The target is a tyrosine specific protein phosphatases domain-containing protein from Candidatus Thorarchaeota.

Target sequence: MFDMFEHRPGELWGSALPETRESLEAIVDAGIKVMISLESRFGFPDLTGFELEQHNIDIPDFGIPTTDNVREFVKVVKDSLDQGKPVLVHCLAGCGRTGTMLALAEVYLYDSIDGRTAIERVRESRPCAIETDGQEEVIIKHARNPIADLKPK

Starting nanobody, numbered sequentially along the chain: QVQLVESGGGLVQAGGSLRLSCAASGNIKRILRVGWYRQTPGSQRELVATIANLENSDAGNTNYVDSVKGRFTISGDNAKNTVYLQMSSLKPEDTAVYYCNLFDFDREVATVYEYWGQGTQVTVSS

Computed backbone of the complex, before any changes:
């Protein structure tokens, strides 16, 4: 059974690495149109034959996103949601890096006013989310001092 | 397939110490995170401490709820598949059933599994 979860209904999903045809079918059947892979080129899936738009933002396992990673992620998610395209974010297990990026979406796109609230909201949908103190810290730092051109004022 | 057994609970006077153990057995693939939670009757389980990357107990891989910082230490022994909670300067409000929680990742089926222990009682008398 493929390990995927809905974080923001109809909009934003997370999952483990979808390596099988059955997992990609489950993603498409859920209505997802855009996939953001947080793995290196050796780990992200081949989407040939599936109607899925693919983006890759390489974040090392247990790592944190760079400012450029966050900028690209927020832009892809916002553009996709503005077009009515639900987005799925995945890493290896769908916990650490996936949870971190979903919490950053909370900060930038869903009006979470502080990083702890963003973390709690993601952990409600994915209990394993956000594995390290560094991952928590990057979320809190972005909530306190967001990238100026990404957050509406 | 994975079983968690907590031990080390008991009755202790305020200011005392206990060491809880959580031994994991069975077919473990890749441990993502281990945590200690506690619960009093009528309340939800409360996170106490977590450790990610069990082979490395650095401050960057551990996290604590504020009420236990400086008093409790989580650590792991990867060779024994065991995680510890060293509890010092215990207070009556630390009285609870303590539960071990573990997330294991099976890459072959791309699935995260969550396991809970049965709990161990910690009672701190004044």
């Amino acid at each position: 059974m493929f390990d995927m979860f809905e974080h923001r209904p109809g909009e934003l999903w997370g999952s483990a690495l979808p390596e099988t045809r059955e997992s990609l079918e489950a993603i498409v059947d859920a209505g997802i149109k855009v996939m953001i892979s947080l793995e290196s080129r050796f780990g992200f899936p081949d989407l040939t034959g599936f109607e899925l738009e693919q983006h890759n933002i390489d974040i090392p396992d247990f790592g944190i996103p760079t400012t450029d990673n966050v900028r690209e992620f927020v832009k892809v998610v916002k553009d996709s949601l503005d077009q009515g395209k639900p987005v799925l974010v995945h890493c290896l297990a769908g916990c650490g890096r996936t949870g971190t990026m979903l919490a950053l979406a909370e900060v930038y796109l869903y009006d979470s006013i502080d990083g702890r609230t963003a973390i709690e909201r993601v952990r409600e949908s994915r209990p394993c989310a956000i594995e390290t103190d560094g991952q928590e810290e990057v979320i809190i730092k972005h909530a306190r001092n967001p990238i100026a051109d990404l957050k509406p004022k | 397939q994975v079983q968690l057994v907590e031990s080390g609970g008991g009755l202790v006077q305020a200011g005392g110490s206990l060491r809880l153990s959580c031994a994991a057995s069975g077919n473990i693939k890749r441990i993502l995170r281990v945590g200690w939670y506690r619960q009093t009757p009528g309340s939800q389980r409360e996170l106490v401490a977590t450790i990610a990357n069990l082979e490395n107990s650095d401050a960057g891989n551990t996290n604590y709820v504020d009420s236990v910082k400086g008093r409790f230490t989580i650590s792991g022994d990867n060779a024994k598949n065991t995680v510890y909670l060293q509890m010092s300067s215990l207070k009556p409000e630390d009285t609870a059933v303590y539960y071990c929680n573990l997330f294991d990742f099976d890459r072959e089926v791309a699935t995260v599994y969550e396991y809970w222990g049965q709990g161990t009682q910690v009672t701190v008398s004044s």

All structures here are computer models, and the binding outcomes are predicted from them rather than measured.

## Mutant 1: Phe103Tyr and Arg107Asn

For Phe103Tyr with Arg107Asn, both in the binder's CDR3 loop, the prediction is a large setback. In the parent sequence, meaning the best design so far, Phe103 rests against target Pro127 and Cys128, while Arg107 touches target Leu92 and forms a salt bridge with Glu19. The mutant has no reliable placement on the target. The added hydroxyl, the lost charge or both could be responsible.

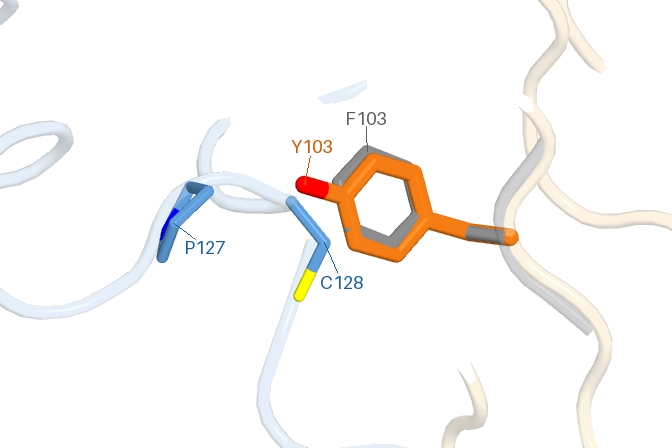
Phe103Tyr overlaid on the parent's pose, with the old side chain gray, the new one orange, and target Pro127 and Cys128 blue. Dashes in these pictures mark polar contacts in a single prediction; the text goes by what most predictions agree on, which may be fewer bonds.

## Mutant 2: Arg30Ser

In the model, the CDR1 mutant Arg30Ser looks like neither a better nor a worse binder than the parent sequence. Arginine's salt bridge to target Asp61 disappears and serine finds no lasting partner, while binder Arg107 picks up target Phe42. The bridge seems dispensable, but the edit is not kept.

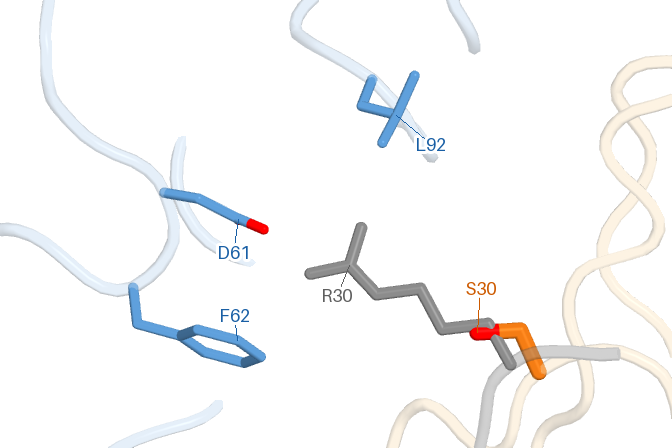
Arg30Ser with target Asp61, Phe62 and Leu92.

## Mutant 3: Arg33Met and Phe105Met

The predicted consequence of Arg33Met in CDR1 plus Phe105Met in CDR3 is greatly weakened binding. In the parent, Arg33 hydrogen-bonds to the target backbone at Pro127 and Ala129, and Phe105 lies against target Leu92 and Ala93. With two methionines, no convincing complex emerges. Methionine offers neither arginine's hydrogen-bond donors nor a flat ring, so either edit could contribute.

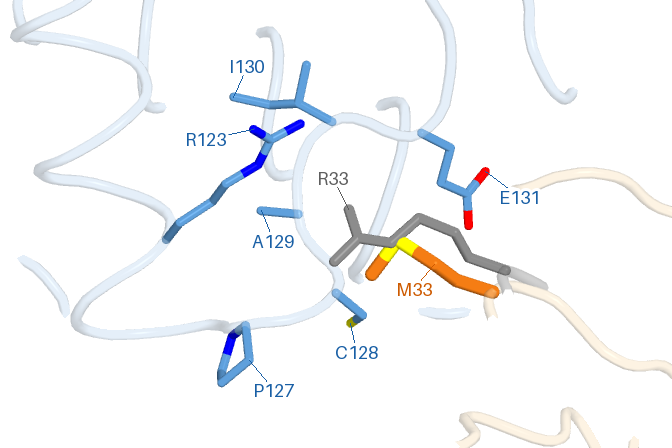
Arg33Met with target Arg123 and Pro127 through Glu131.

## Mutant 4: Arg33Thr

After Arg33Thr, the binder is expected to hold the target far more tightly than the parent sequence does. Arg33 makes its backbone hydrogen bonds and touches target Cys128, but it also puts a positive charge near target Arg123. Threonine gives up those contacts and settles against target Glu131, while binder Arg107 gains target Phe42.

A plausible reading is that relief from charge repulsion, together with a compact fit, outweighs the lost hydrogen bonds. This mutant becomes the parent sequence.

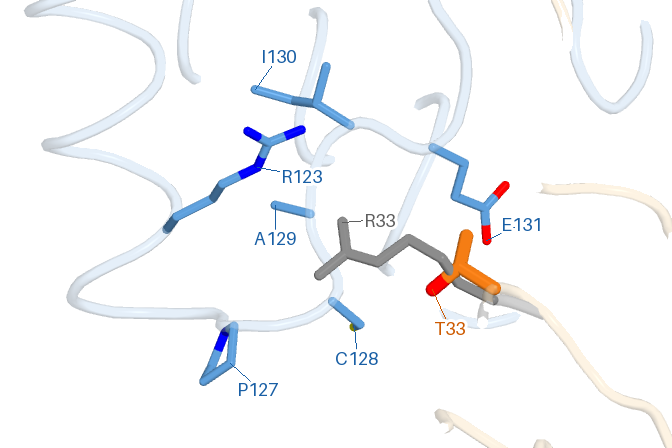
Arg33Thr with target Arg123 and Pro127 through Glu131.

## Mutant 5: Leu54Arg

Leu54Arg, in CDR2, comes out as a predicted setback. Neither side chain touches the target consistently, so direct contacts don't explain it. Elsewhere, binder Leu32 loses target Cys95 and binder Asn53 loses target Phe62, although binder Ala110 gains target Phe2. The edit may shift how the loops sit.

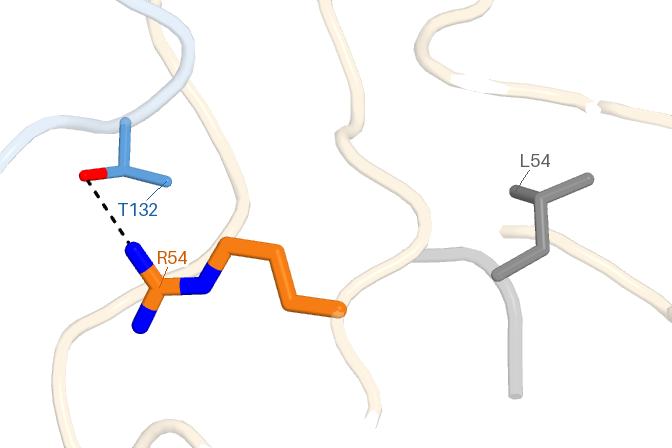
Leu54Arg near target Thr132, with the parent overlaid on the mutant's pose.

## Mutant 6: Arg30Tyr and Thr111Lys

The mutant combining Arg30Tyr in CDR1 with Thr111Lys in CDR3 is modelled as a better binder than the parent sequence. Lys111 keeps threonine's hydrogen bond to the backbone of target Met1, adds packing against Met1 and Asp3, and forms a salt bridge with Asp3. Next door, binder Ala110 gains target Phe2.

Tyr30 only grazes target Phe62, giving up arginine's bridge to target Asp61 but also removing a like charge near target Arg41. Both edits could help, and neither is tested alone. They join Arg33Thr in the parent sequence.

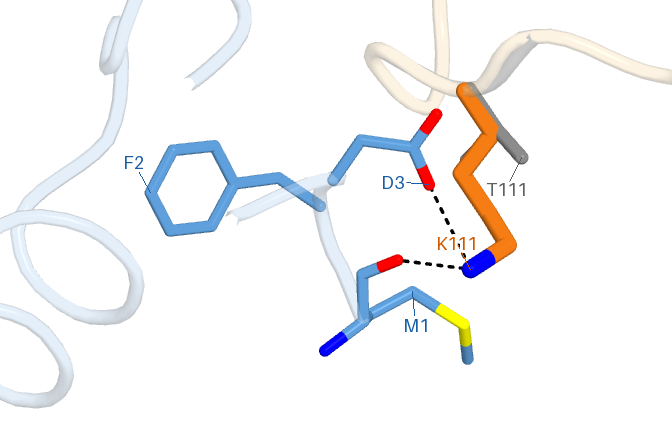
Thr111Lys with target Met1, Phe2 and Asp3.

## Mutant 7: Thr33Lys and Phe103Val

Together, Thr33Lys and Phe103Val sharply weaken predicted binding. The parent's Thr33 meets target Glu131 and its Phe103 covers target Pro127 and Cys128, but the mutant cannot be placed with confidence. Lysine may bring back the repulsion from target Arg123, and valine may be too short to replace the ring. The two effects can't be separated here.

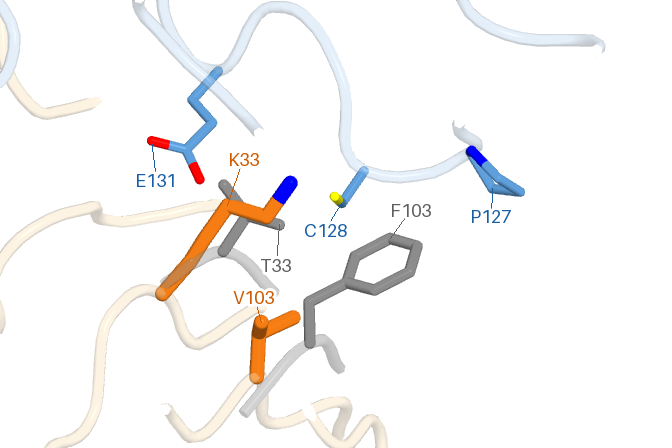
Thr33Lys and Phe103Val with target Pro127, Cys128 and Glu131.

## Mutant 8: Val112Thr

After Val112Thr in CDR3, the binder's computed grip is much looser than that of the parent sequence. The residue keeps its backbone hydrogen bond to target Asp3 and still touches Cys95 and Cys128, but loses Arg126. Binder Phe105 gains target Ala16.

Threonine is nearly valine's shape, with a hydroxyl replacing a methyl. The likely cost is tucking a polar group into a spot that suits hydrocarbon.

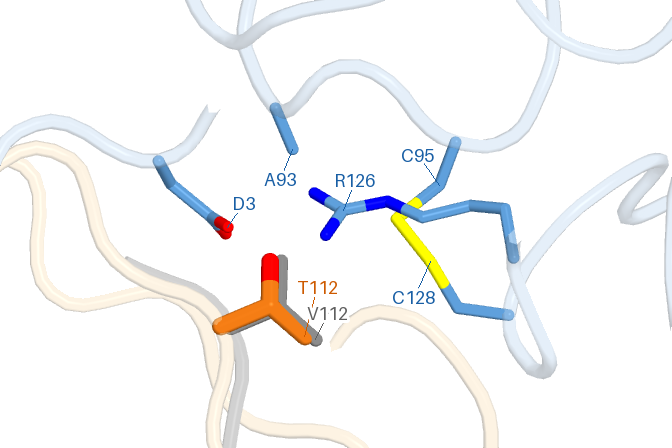
Val112Thr with target Asp3, Ala93, Cys95, Arg126 and Cys128.

## Mutant 9: Val109Thr

Val109Thr, also in CDR3, amounts to a neutral change in the prediction. Valine only brushes target Met1 and Phe2, and threonine brushes just Phe2. The same swap that is costly at binder position 112 probably passes here because there is so little packing to disturb. The parent keeps Val109.

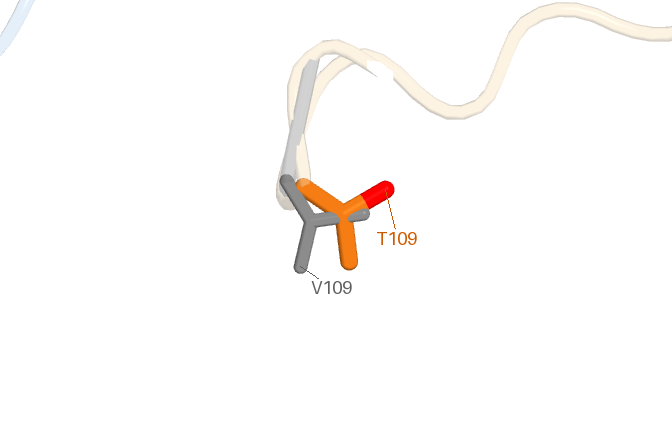
Val109Thr, with no target residue close enough to draw.

## Mutant 10: Thr33Ser

The modelled Thr33Ser mutant looks like a worse binder than the parent sequence. Serine lacks threonine's methyl group and no longer rests on target Glu131. Binder Ala52 also loses Glu131, and binder Lys111 stops packing against target Met1. New backbone hydrogen bonds from binder Thr62 and Tyr64 to target Asp133 apparently don't compensate.

This suggests that being small and uncharged is not enough at position 33: the methyl seems to matter too.

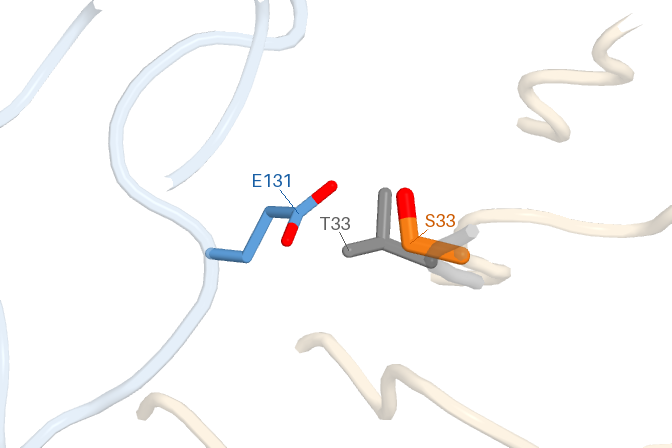
Thr33Ser beside target Glu131.

## Mutant 11: Leu32Thr and Phe103Ser

The expected result of Leu32Thr in CDR1 with Phe103Ser in CDR3 is much weaker binding. In the parent, Leu32 nestles against target Ala93 and Cys95, and Phe103 against target Pro127 and Cys128. Both become smaller and polar, and the model finds no dependable arrangement. Lost hydrophobic packing is a likely cause, though each edit's share is unclear.

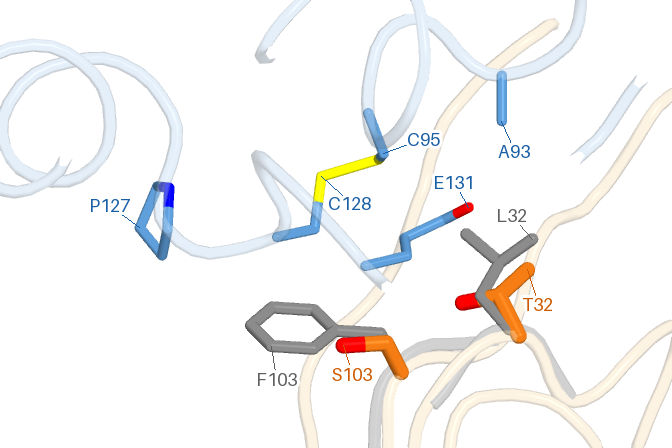
Leu32Thr and Phe103Ser overlaid on the parent's pose, with target Ala93, Cys95, Pro127 and Cys128.

## Mutant 12: Leu32Arg and Phe103Leu

With Leu32Arg and Phe103Leu, the binder is predicted to hold on far more loosely than the parent sequence does. There is no trustworthy complex from which to read new contacts. Arginine brings bulk and charge to a position facing target Ala93 and Cys95, while leucine stays hydrophobic but offers target Pro127 no ring. Either could spoil the fit.

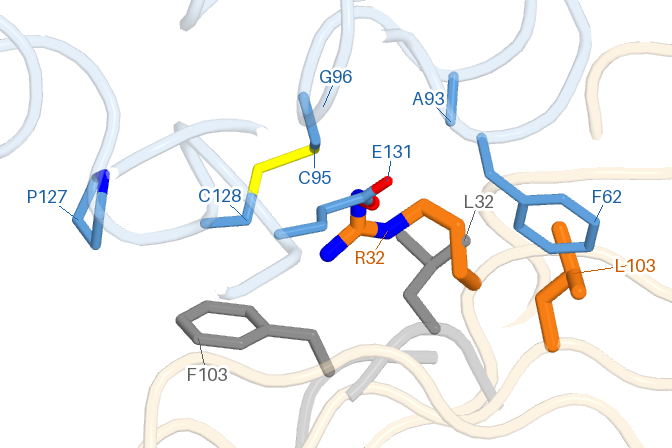
Leu32Arg and Phe103Leu with target residues including Ala93, Cys95, Pro127 and Cys128.

## Mutant 13: Leu32Asn and Phe105Arg

The computed verdict on Leu32Asn with Phe105Arg is a major setback. In the parent, these two side chains share a largely nonpolar target patch made of Leu92, Ala93 and Cys95. The mutant's position on the target is uncertain. An amide and a charged group would plausibly shed water there without finding good partners, though neither can be singled out.

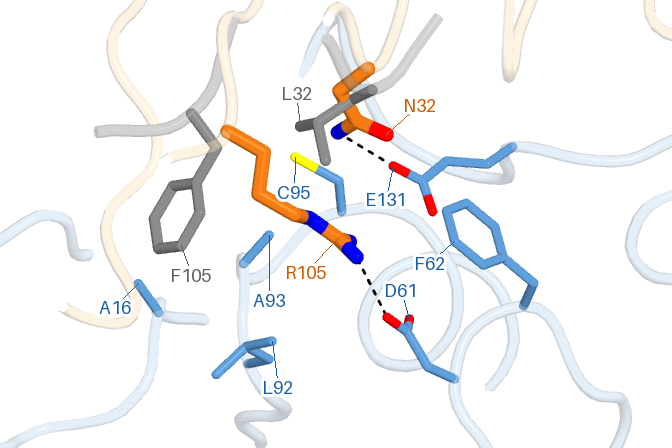
Phe105Arg and Leu32Asn with target residues including Leu92, Ala93 and Cys95.

## Mutant 14: Phe103Ser

On its own, Phe103Ser severely weakens modelled binding. The ring that lies on target Pro127 and Cys128 is gone, and no clear binding arrangement remains. Aromatic rings often stack well against proline, which serine cannot do. This edit alone is enough to produce a loss like that of mutant 11, so the effect of Leu32Thr remains unknown.

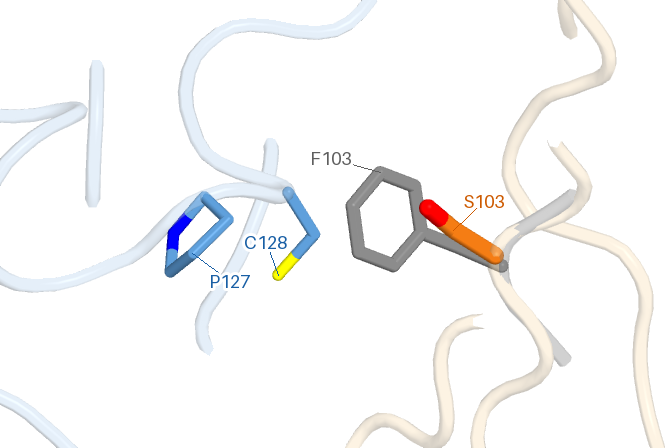
Phe103Ser overlaid on the parent's pose, with target Pro127 and Cys128.

## Mutant 15: Phe105Asn

After Phe105Asn, the predicted hold on the target is far looser than the parent sequence's. Phenylalanine covers target Leu92 and Ala93, whereas the asparagine mutant yields no credible complex. A short polar amide is probably a poor substitute on this greasy surface, and here no second edit clouds the result.

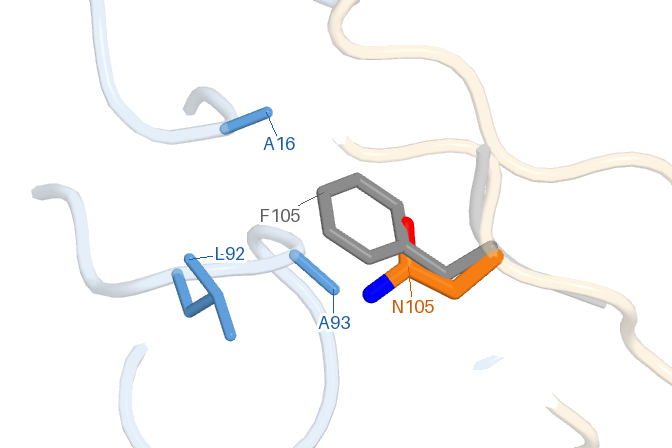
Phe105Asn overlaid on the parent's pose, with target Ala16, Leu92 and Ala93.

## Mutant 16: Phe103Val and Arg107Tyr

In the prediction, the mutant carrying Phe103Val and Arg107Tyr looks like a much worse binder than the parent sequence. Its placement is unresolved, but valine removes the ring facing target Pro127 and Cys128, and tyrosine cannot form arginine's salt bridge with target Glu19. Since every mutant lacking Phe103 fares badly, this says little about Arg107 itself.

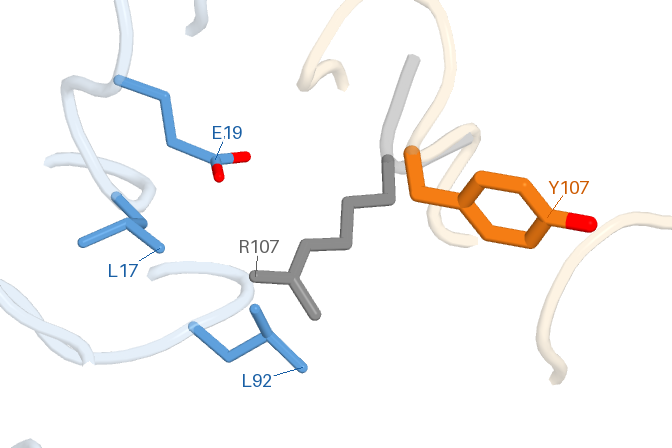
Arg107Tyr overlaid on the parent's pose, with target Leu17, Glu19 and Leu92.

## What this target wants

The best design is mutant 6, which carries Arg30Tyr, Arg33Thr and Thr111Lys. It has a confidently modelled interface and is predicted to bind far better than the starting nanobody.

Final sequence: QVQLVESGGGLVQAGGSLRLSCAASGNIKYILTVGWYRQTPGSQRELVATIANLENSDAGNTNYVDSVKGRFTISGDNAKNTVYLQMSSLKPEDTAVYYCNLFDFDREVAKVYEYWGQGTQVTVSS

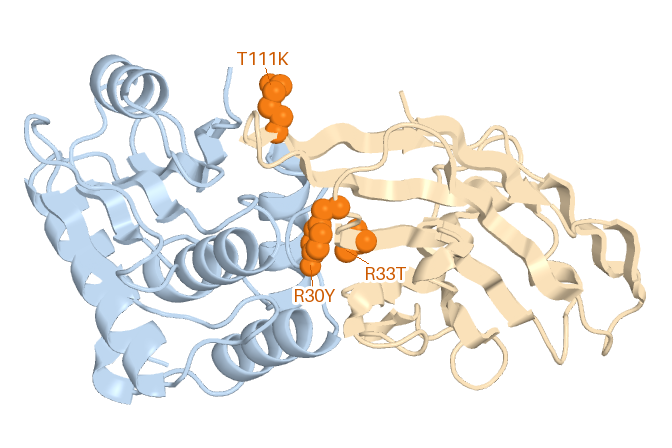
The final complex, with the target pale blue, the binder pale orange and the side chains that differ from the start as orange spheres.

The predictions favor a hydrophobic core in the binder's CDR3: Phe103 on target Pro127 and Cys128, Phe105 on target Leu92 and Ala93, and Val112 among target Cys95, Arg126 and Cys128. A single polar replacement at each is very costly. Binder Leu32, on target Ala93 and Cys95, and binder Arg107, paired with target Glu19, also seem worth keeping, though they are only ever changed alongside a key phenylalanine.

At binder position 33, the models prefer a compact, neutral threonine that reaches target Glu131. They also favor Lys111, which pairs with target Asp3, in combination with Tyr30. Binder positions 30 and 109 appear to have some freedom.

The predictions argue against removing either aromatic ring, adding polarity to the core, placing positive charge near target Arg123 or trimming binder Thr33 to serine. They also disfavor arginine at binder position 54, even though it makes no steady contact with the target.